The target is phosphoribosylglycinamide formyltransferase from the Terrabacteria group, an enzyme name associated with purine synthesis. The chain used here may be only one domain of the protein.

Target sequence: MDVKYELKSLIAKKASSLKKVCEILGHRKNEQVSPNNITNKLRRKTIKFEEVQDILDVLDYHIEFVENKR

The site considered here spans two stretches of helix and a nearby loop. One helical stretch offers K14, K20, V21, I24 and R28, so it mixes oily side chains with positive charge. The other offers E50, Q53, D54, D57, V58 and L59, where acids sit close to more oily residues. S16 lies in a loop, as do D60, Y61, H62 and E64.

The binder is a nanobody, a single antibody domain that usually grips its target through three loops, CDR1, CDR2 and CDR3. Its residues are numbered sequentially along the chain shown.

Starting binder sequence: QVQLVESGGSLVQPGGSLRLSCAASGRTSSLSRMGWFRQAPGKEREFVAAINADLGTTNYADSAKGRFTLSRDNTKNTVYLQMNSLKPDDTAVYYCAARYKAGRWDSPESYDYWGQGTQVTVSS

Here is the predicted structure of the unmutated complex.
């Protein structure tokens, strides 16, 4: 699973953009959220799990952990 | 910080309708979701409905689908739960909830702010 690819796919599925998601997150956090910074974190594979959760929550997704069968 | 105040709880007959309101105050522009939970005596608090503060999409518990409708006013600070076709099993204290964080929309642990509750009683 590649987080950059998956997020791009989900953003496209919701007919949105990373810029729009970051505007919403900035509003929620009362701070600037830079699309370039997020893009750089995705490229460098340094994005935090909680940052991915926040992006997905804007898009109406959540993460679940599913146990492998025995 | 957010404060939530519920209103509209009442005694109604089976098959009746009721509208609950939840007024949010404080830093409401930061909320990711608002919703409703309910708790009957001796039972755990259970999910009823939630709304995505940004997209306006709604999610409902199976017991609420087709009977309850969650909506917001134009300021997005007040949510309404329209409850139709009420049954005795809907009798509970209804709690408004709100959160900033990500997580499952139907888990009480995902919500940071709670109202004091409003009593709904459905009896013949």
């Amino acid at each position: 699973m590649d987080v950059k690819y998956e997020l791009k796919s989900l953003i496209a599925k919701k007919a949105s953009s990373l810029k729009k998601v970051c505007e919403i997150l900035g509003h929620r956090k009362n701070e600037q959220v830079s699309p370039n910074n997020i893009t750089n974190k995705l490229r460098r594979k340094t994005i935090k799990f909680e940052e991915v959760q926040d992006i997905l929550d804007v898009l109406d997704y959540h993460i679940e952990f599913v146990e492998n069968k025995r | 910080q957010v404060q939530l105040v519920e209103s509209g709880g009442s005694l109604v007959q089976p098959g009746g309708s009721l509208r609950l309101s939840c007024a949010a105050s404080g830093r409401t522009s930061s909320l990711s979701r608002m919703g409703w939970f309910r708790q009957a005596p001796g039972k755990e608090r259970e999910f009823v409905a939630a709304i995505n503060a940004d997209l306006g999409t709604t999610n409902y518990a199976d017991s609420a689908k087709g009977r309850f409708t969650l909506s917001r006013d134009n300021t997005k600070n007040t949510v309404y739960l329209q409850m139709n076709s009420l049954k005795p099993d809907d009798t509970a204290v209804y709690y408004c909830a709100a959160r900033y964080k990500a997580g499952r929309w139907d888990s009480p642990e995902s919500y940071d702010y709670w109202g004091q509750g409003t009593q709904v009683t459905v009896s013949s």

Both the structures and the outcomes below are computed, not measured. Each step tried one or more substitutions on the running best, the most favorable design so far.

The first step combined S29Y in CDR1, D54N in CDR2 and W105T in CDR3. The starting binder had no reliably predicted placement on the target, so the old residues' contacts could not be read. The variant ranked worse, and the starting design remained the running best. The new residues had no dependable placement either, so the contacts do not explain the result.

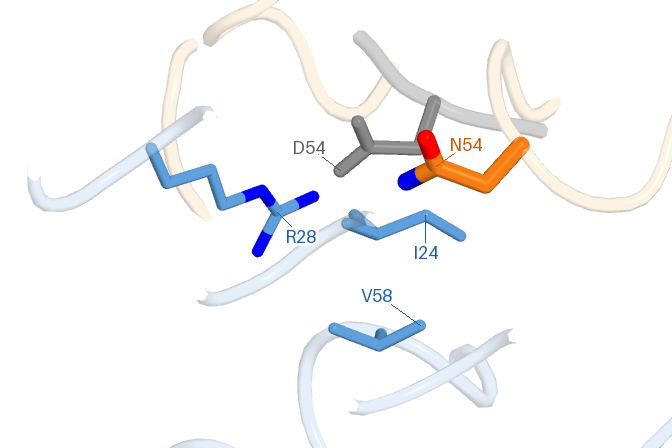
D54N near the target's I24, R28 and V58, with the old side chain gray, the new one orange and the target's residues blue. Here and below, any dashes link polar atoms that lie close in one sampled model; the discussion ignores those that don't recur across predictions.

The next step stayed within CDR3, pairing A102H with G103I. Again, the old residues had no trustworthy contacts to describe. In the prediction the pair came out behind, and the starting design was kept. Both substitutions added bulk, but without a dependable pose there was no telling whether bulk was the problem.

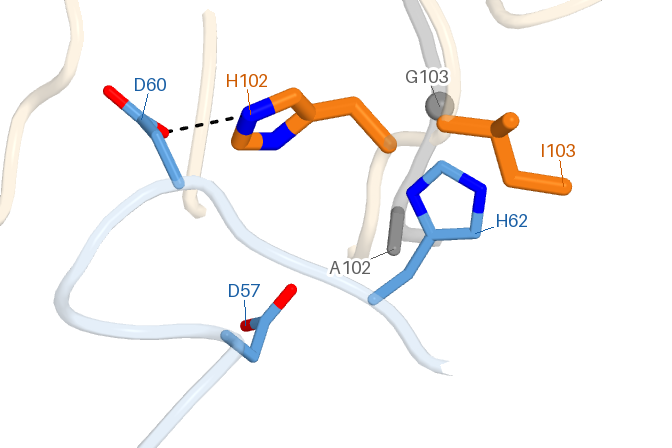
A102H and G103I near the target's D57, D60 and H62, with the old binder laid onto the new pose.

D54G in CDR2 was then tried with K101R in CDR3, still from a design whose contacts were unreadable. This variant ranked better and became the running best. Contacts could now be read: the binder's G54 lightly met the target's I24, and its R101 made slight contact with the target's D57. A positive arginine near an acid is a plausible match, though the step did not separate its effect from that of G54.

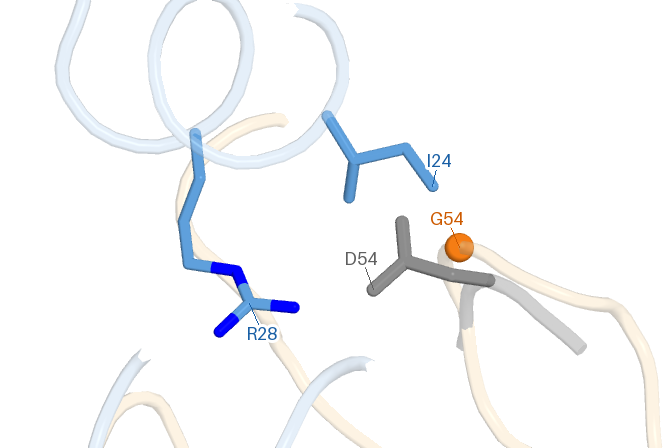
D54G near the target's I24 and R28.

Two CDR2 substitutions followed, L55F and T57Y. In the running best, L55 lay against the target's V58 and L59, while T57 hydrogen-bonded to D60. The pair came out ahead in the prediction and was carried forward. F55 now rested against K20, I24 and V58, and Y57 against K14, L59 and D60. Nearby, the binder's N52 gained hydrogen bonds to R28 and to the backbone of D57, and N59 gained one to D60. N52 lost its bond to the backbone of V58, and R33 its bond to the backbone of D57. The larger aromatic side chains probably covered more of this partly oily surface.

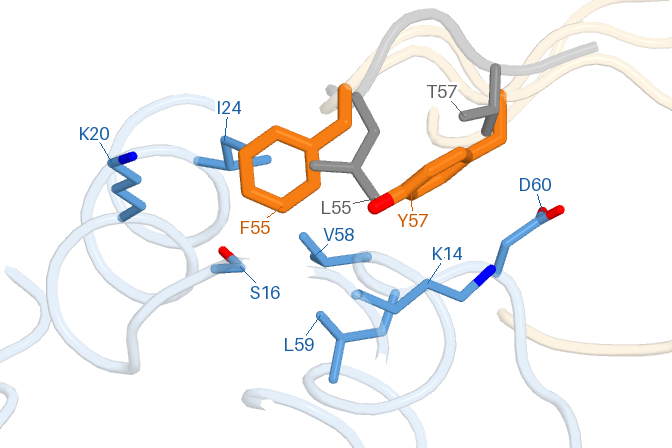
L55F and T57Y near the target's K14, S16, K20, I24, V58, L59 and D60.

The following step joined S29L and S32V in CDR1 with D106G in CDR3. S29 had rested against the target's H27, S32 had grazed R28 and D57, and D106 had no steady contact. The variant ranked worse, so the running best was unchanged. L29 made only light contact with H27 and R28, V32 settled against D57, and G106 still had no steady partner. R101 gained contact with Q53 and a salt bridge with D54, but R33 lost its salt bridge with D57, and N52 and N59 lost hydrogen bonds to R28 and D60. These mixed shifts did not identify a culprit.

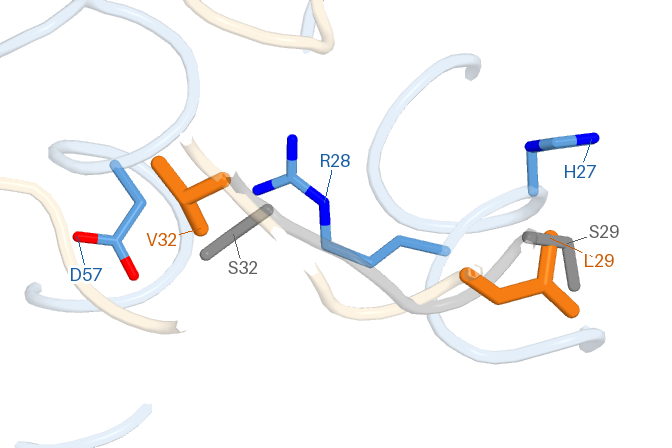
S29L and S32V near the target's H27, R28 and D57.

S29L and S32V were next tested without the CDR3 change. The old contacts were as before: S29 against H27, and S32 only lightly near R28 and D57. This version, too, came out behind and was set aside, so D106G was not needed for an unfavorable result. V32 now lay against both R28 and D57, and S30 gained a hydrogen bond to the backbone of R28, yet L29 had only a light hold on H27 and R28. Leucine's oily side chain may suit those polar neighbors poorly.

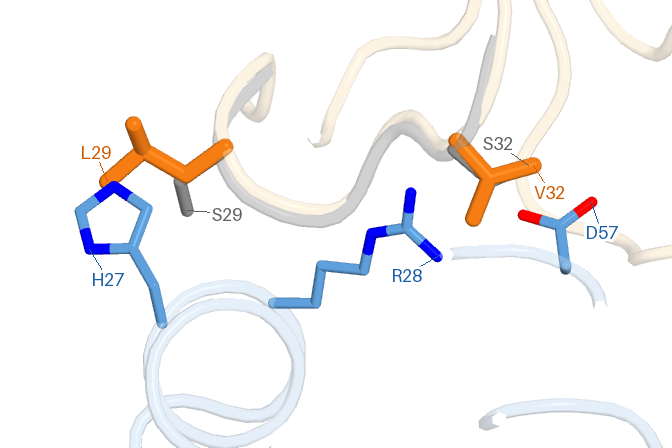
S32V and S29L near the target's H27, R28 and D57.

S32N was then paired with F55L. S32 had its light contact with R28 and D57, while F55 rested on K20, I24 and V58. The variant ranked worse, and F55 and S32 were retained. N32 did gain a hydrogen bond to D57 and closer contact with R28, and L55 still reached K20, I24 and V58, adding L59. However, Y57 lost its contact with L59, and W105 lost its contact with H62. Leucine's smaller surface may have filled this area less well than phenylalanine, although the two substitutions were not separated.

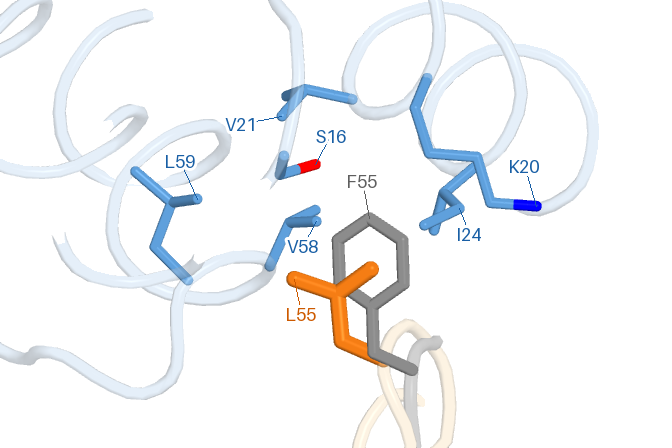
F55L near the target's S16, K20, V21, I24, V58 and L59.

Another step put S32V together with D112N in CDR3. S32 grazed R28 and D57; D112 had no steady target contact. In the prediction this pair came out behind, leaving the running best in place. V32 lay against D57, and N112 remained without a steady partner. N52 gained contact with D60, F55 with V21 and R101 with Q53. Against that, R33 lost its salt bridge with D57, N52 its hydrogen bond to R28, and A102 its contact with Q53. The contacts alone do not settle why the balance was unfavorable.

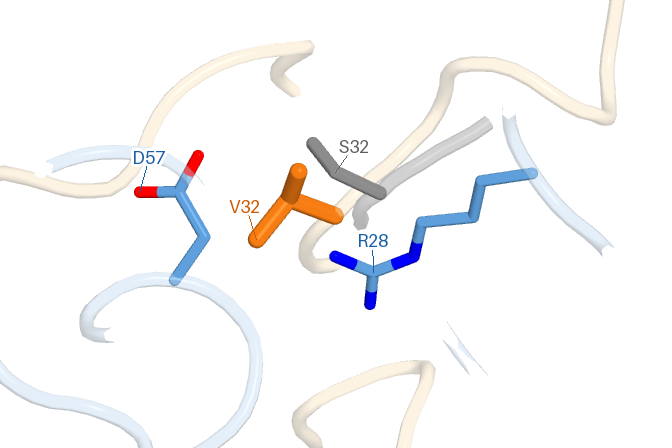
S32V near the target's R28 and D57.

S32V appeared again, this time with A53L in CDR2 and R99A in CDR3. S32 and A53 had only light contacts, S32 with R28 and D57 and A53 with R28, whereas R99 formed a salt bridge with D57. The combination ranked better and became the running best. V32 now lay against R28 and D57, L53 still only brushed R28, and A99 had no steady contact. The surrounding gains and losses matched those of the previous step, including R33's lost salt bridge with D57. The contacts therefore do not explain the improvement, and no single substitution can claim it.

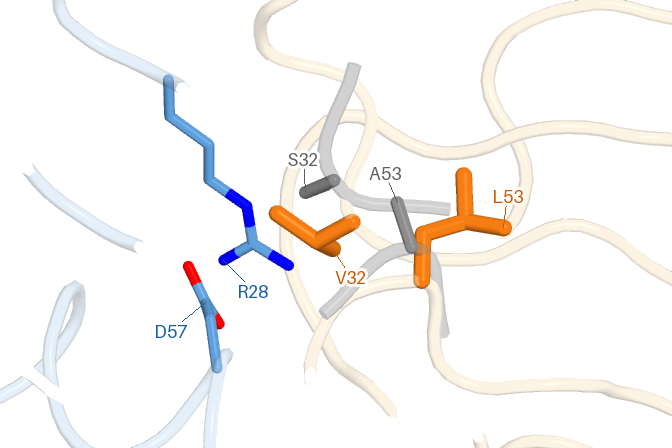
S32V and A53L near the target's R28 and D57.

Y57S and R101G came next. In the new running best, Y57 lay against K14, L59 and D60, while R101 rested on Q53 and formed salt bridges with D54 and D57. The pair ranked far worse and was not kept. The predicted placement was too uncertain for new contacts to be read. Serine and glycine are both much smaller, and glycine cannot supply arginine's charge, so a loss of contact at both positions is a reasonable inference.

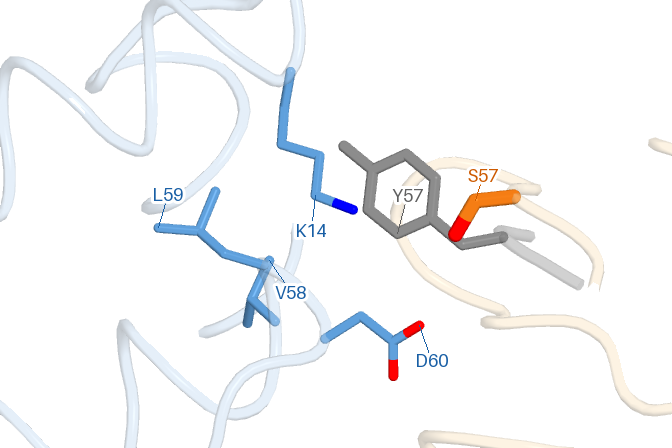
Y57S near the target's K14, V58, L59 and D60.

R33H in CDR1 was combined with R101I. R33 had a salt bridge with the target's D60, and R101 had its contact with Q53 and its salt bridges with D54 and D57. This variant came out far behind in the prediction, so both arginines stayed. No new contacts could be assigned with confidence. Isoleucine is uncharged and cannot replace arginine's salt bridges, which may have contributed.

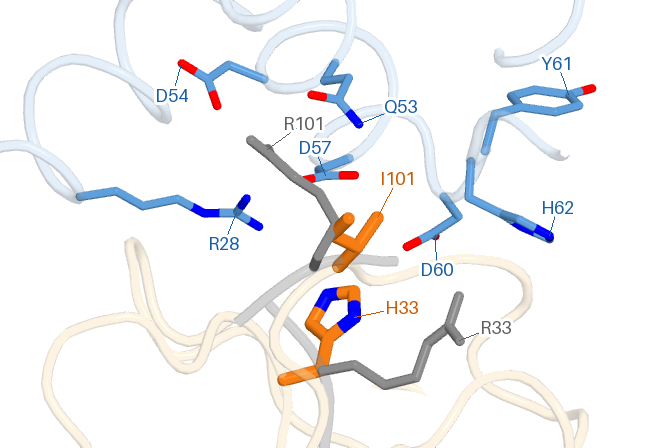
R101I and R33H near the target's R28, Q53, D54, D57, D60, Y61 and H62.

L31F and G54E then altered CDR1 and CDR2. L31 had lightly met the target's R28, and G54 had done the same with I24 and R28. The pair ranked far worse, and the running best was left as it was. Its placement could not be trusted. A negative glutamate might have been expected to suit positive R28, so simple charge matching does not account for this result.

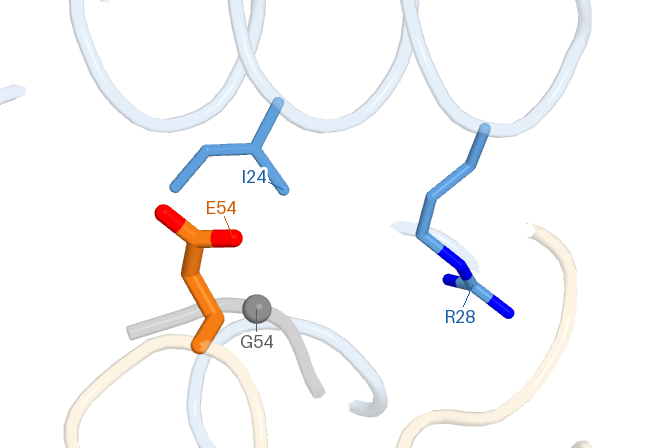
G54E near the target's I24 and R28.

A triple substitution followed: L31D, R33K and G103L. Beforehand, L31 touched R28 lightly, R33 held its salt bridge with D60, and G103 had a slight contact with H62. The variant came out far behind in the prediction and was dropped. Its new contacts were unreadable. Lysine keeps the positive charge at position 33, so loss of charge there cannot be the explanation; the three changes were not disentangled.

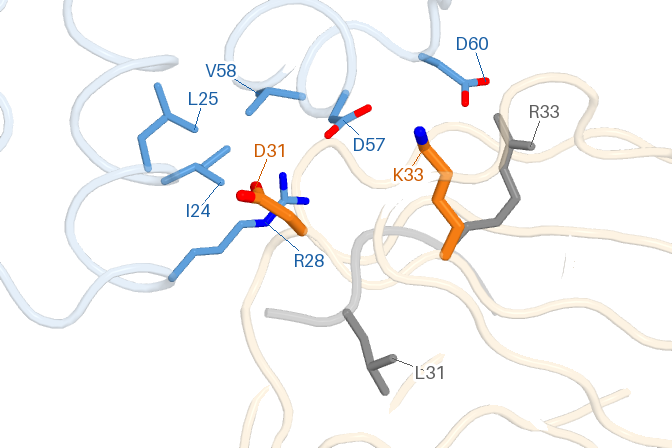
R33K and L31D near the target's I24, L25, R28, D57, V58 and D60, with the variant laid onto the earlier design's pose.

Tyrosine was placed at three positions in the next step: L53Y, F55Y and R101Y. L53 only brushed R28, F55 was nestled among S16, K20, V21, I24 and V58, and R101 had its contact with Q53 and salt bridges with D54 and D57. The result ranked far worse, and the earlier residues were kept. No dependable contacts emerged. Tyrosine is normally uncharged and could not replace arginine's salt bridges, though the other two changes may also have mattered.

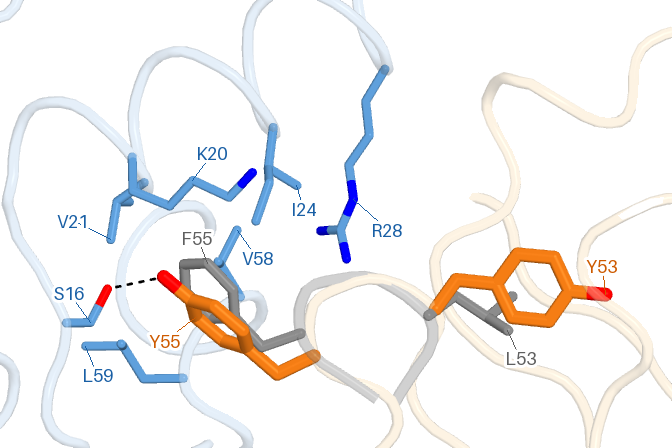
F55Y and L53Y near the target's S16, K20, V21, I24, R28, V58 and L59.

R33K returned with a different partner, A102Y. R33 had its salt bridge with D60; A102 lay against D57 and hydrogen-bonded to it through the binder's own backbone. The pair came out far behind in the prediction, and the running best did not change. Neither new residue had a reliable placement. Tyrosine is much larger than alanine and may not have fitted the close contact beside D57.

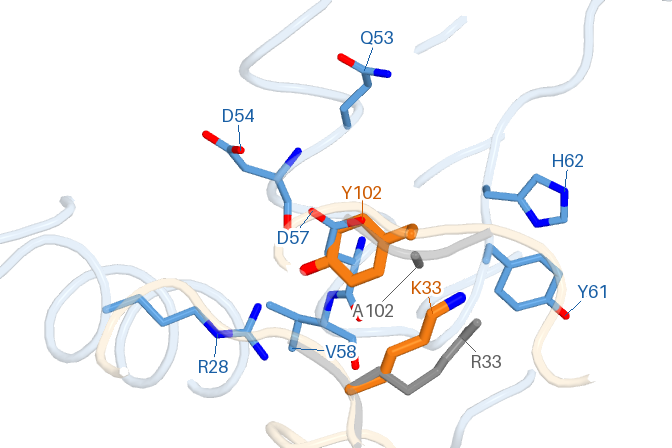
A102Y and R33K near the target's R28, Q53, D54, D57, V58, Y61 and H62, with the variant laid onto the earlier design's pose.

G54L was tried alongside R101H. G54 had slight contact with I24 and R28, while R101 rested on Q53 and formed salt bridges with D54 and D57. The variant ranked far worse and was not carried forward, though its contacts remained readable. L54 lay against R28, D57 and V58, and H101 met Q53 and D57 with a hydrogen bond to D57. S30 gained a backbone hydrogen bond to R28, while V32 lost contact with R28 and F55 with V21. Histidine is less reliably charged than arginine, and the lost link to D54 may have counted against it.

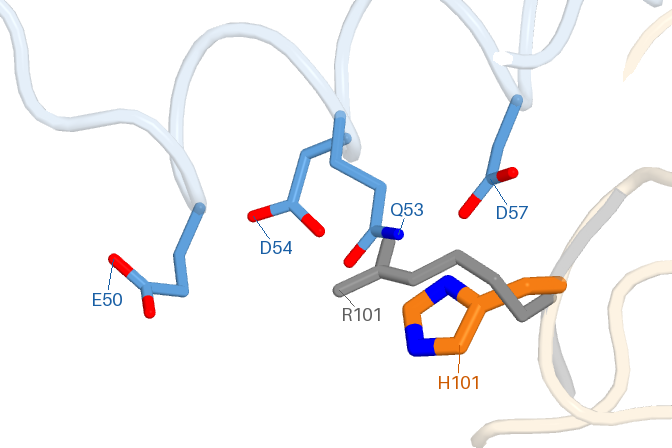
R101H near the target's E50, Q53, D54 and D57.

Three arginines were replaced together by R33I, R101E and R104S. R33 had been paired with D60, R101 with D54 and D57, and R104 with E64, all through salt bridges; R101 also lay against Q53. This variant came out far behind in the prediction, and all three arginines were retained. Its pose gave no dependable contacts. Glutamate at position 101 would bring negative charge toward target acids, so repulsion is a likely contributor.

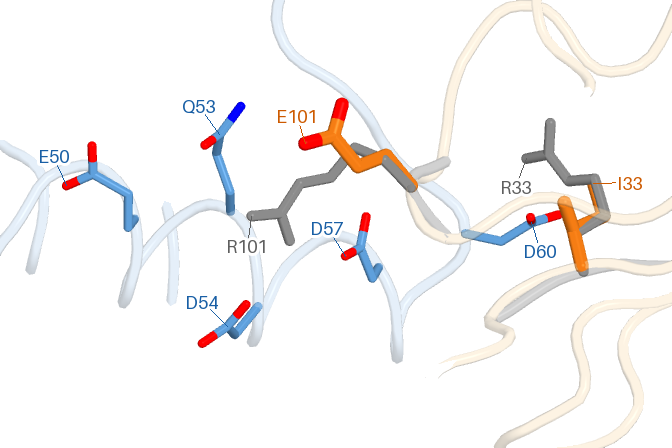
R101E and R33I near the target's E50, Q53, D54, D57 and D60, with the variant laid onto the earlier design's pose.

R33G and R104I were then tested with R101 intact. R33 had its salt bridge with D60, and R104 had one with E64. The pair ranked far worse, so the running best stood. No reliable new contacts could be read. Neither glycine nor isoleucine carries a charge, so the loss of both salt bridges offers a plausible reason.

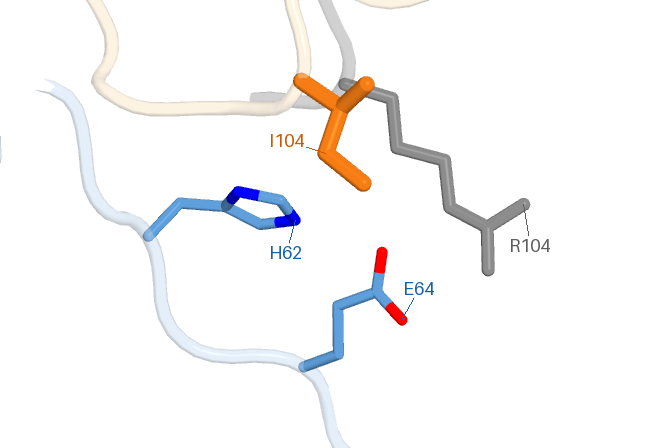
R104I near the target's H62 and E64, with the variant laid onto the earlier design's pose.

The overall best was the design that gained S32V, A53L and R99A on top of D54G, K101R, L55F and T57Y. It ranked far better than the starting binder, with a predicted interface of moderate confidence.

Final binder sequence: QVQLVESGGSLVQPGGSLRLSCAASGRTSSLVRMGWFRQAPGKEREFVAAINLGFGYTNYADSAKGRFTLSRDNTKNTVYLQMNSLKPDDTAVYYCAAAYRAGRWDSPESYDYWGQGTQVTVSS

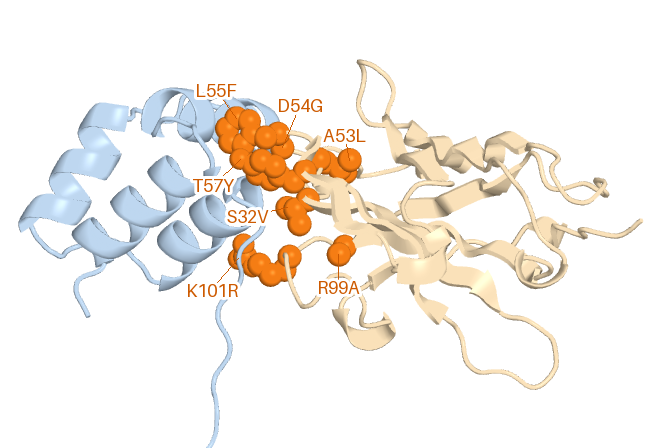
The whole final complex, with the target pale blue, the binder pale orange and the side chains that differ from the start shown as orange spheres.

For this target, the predictions favor arginines facing the acids: binder R33 toward D60, R101 toward D54 and D57, and R104 toward E64. Every tested replacement of these arginines fell far behind, but always in combination, so their separate contributions remain uncertain. Lysine at 33 did no better in its two combinations, which suggests that positive charge alone may not suffice there.

In CDR2, the predictions favor phenylalanine at 55 against K20, V21, I24 and V58, and tyrosine at 57 against K14, L59 and D60. Swapping F55 for leucine or tyrosine, or Y57 for serine, came out behind alongside other changes. N52 and N59 add predicted hydrogen bonds around D57 and D60; neither was varied, so keeping them is the cautious choice.

Small residues are favored at 54 and 102. Glycine at 54 was part of an improvement, while asparagine, glutamate and leucine there all appeared in weaker variants. Histidine and tyrosine at 102 did too. Valine at 32 is less certain: it belongs to the final design but also appeared in variants that ranked worse. The clearest cautions are to avoid removing the arginines that face acids, placing negative charge at 101, or trimming the aromatic surface at 55 and 57.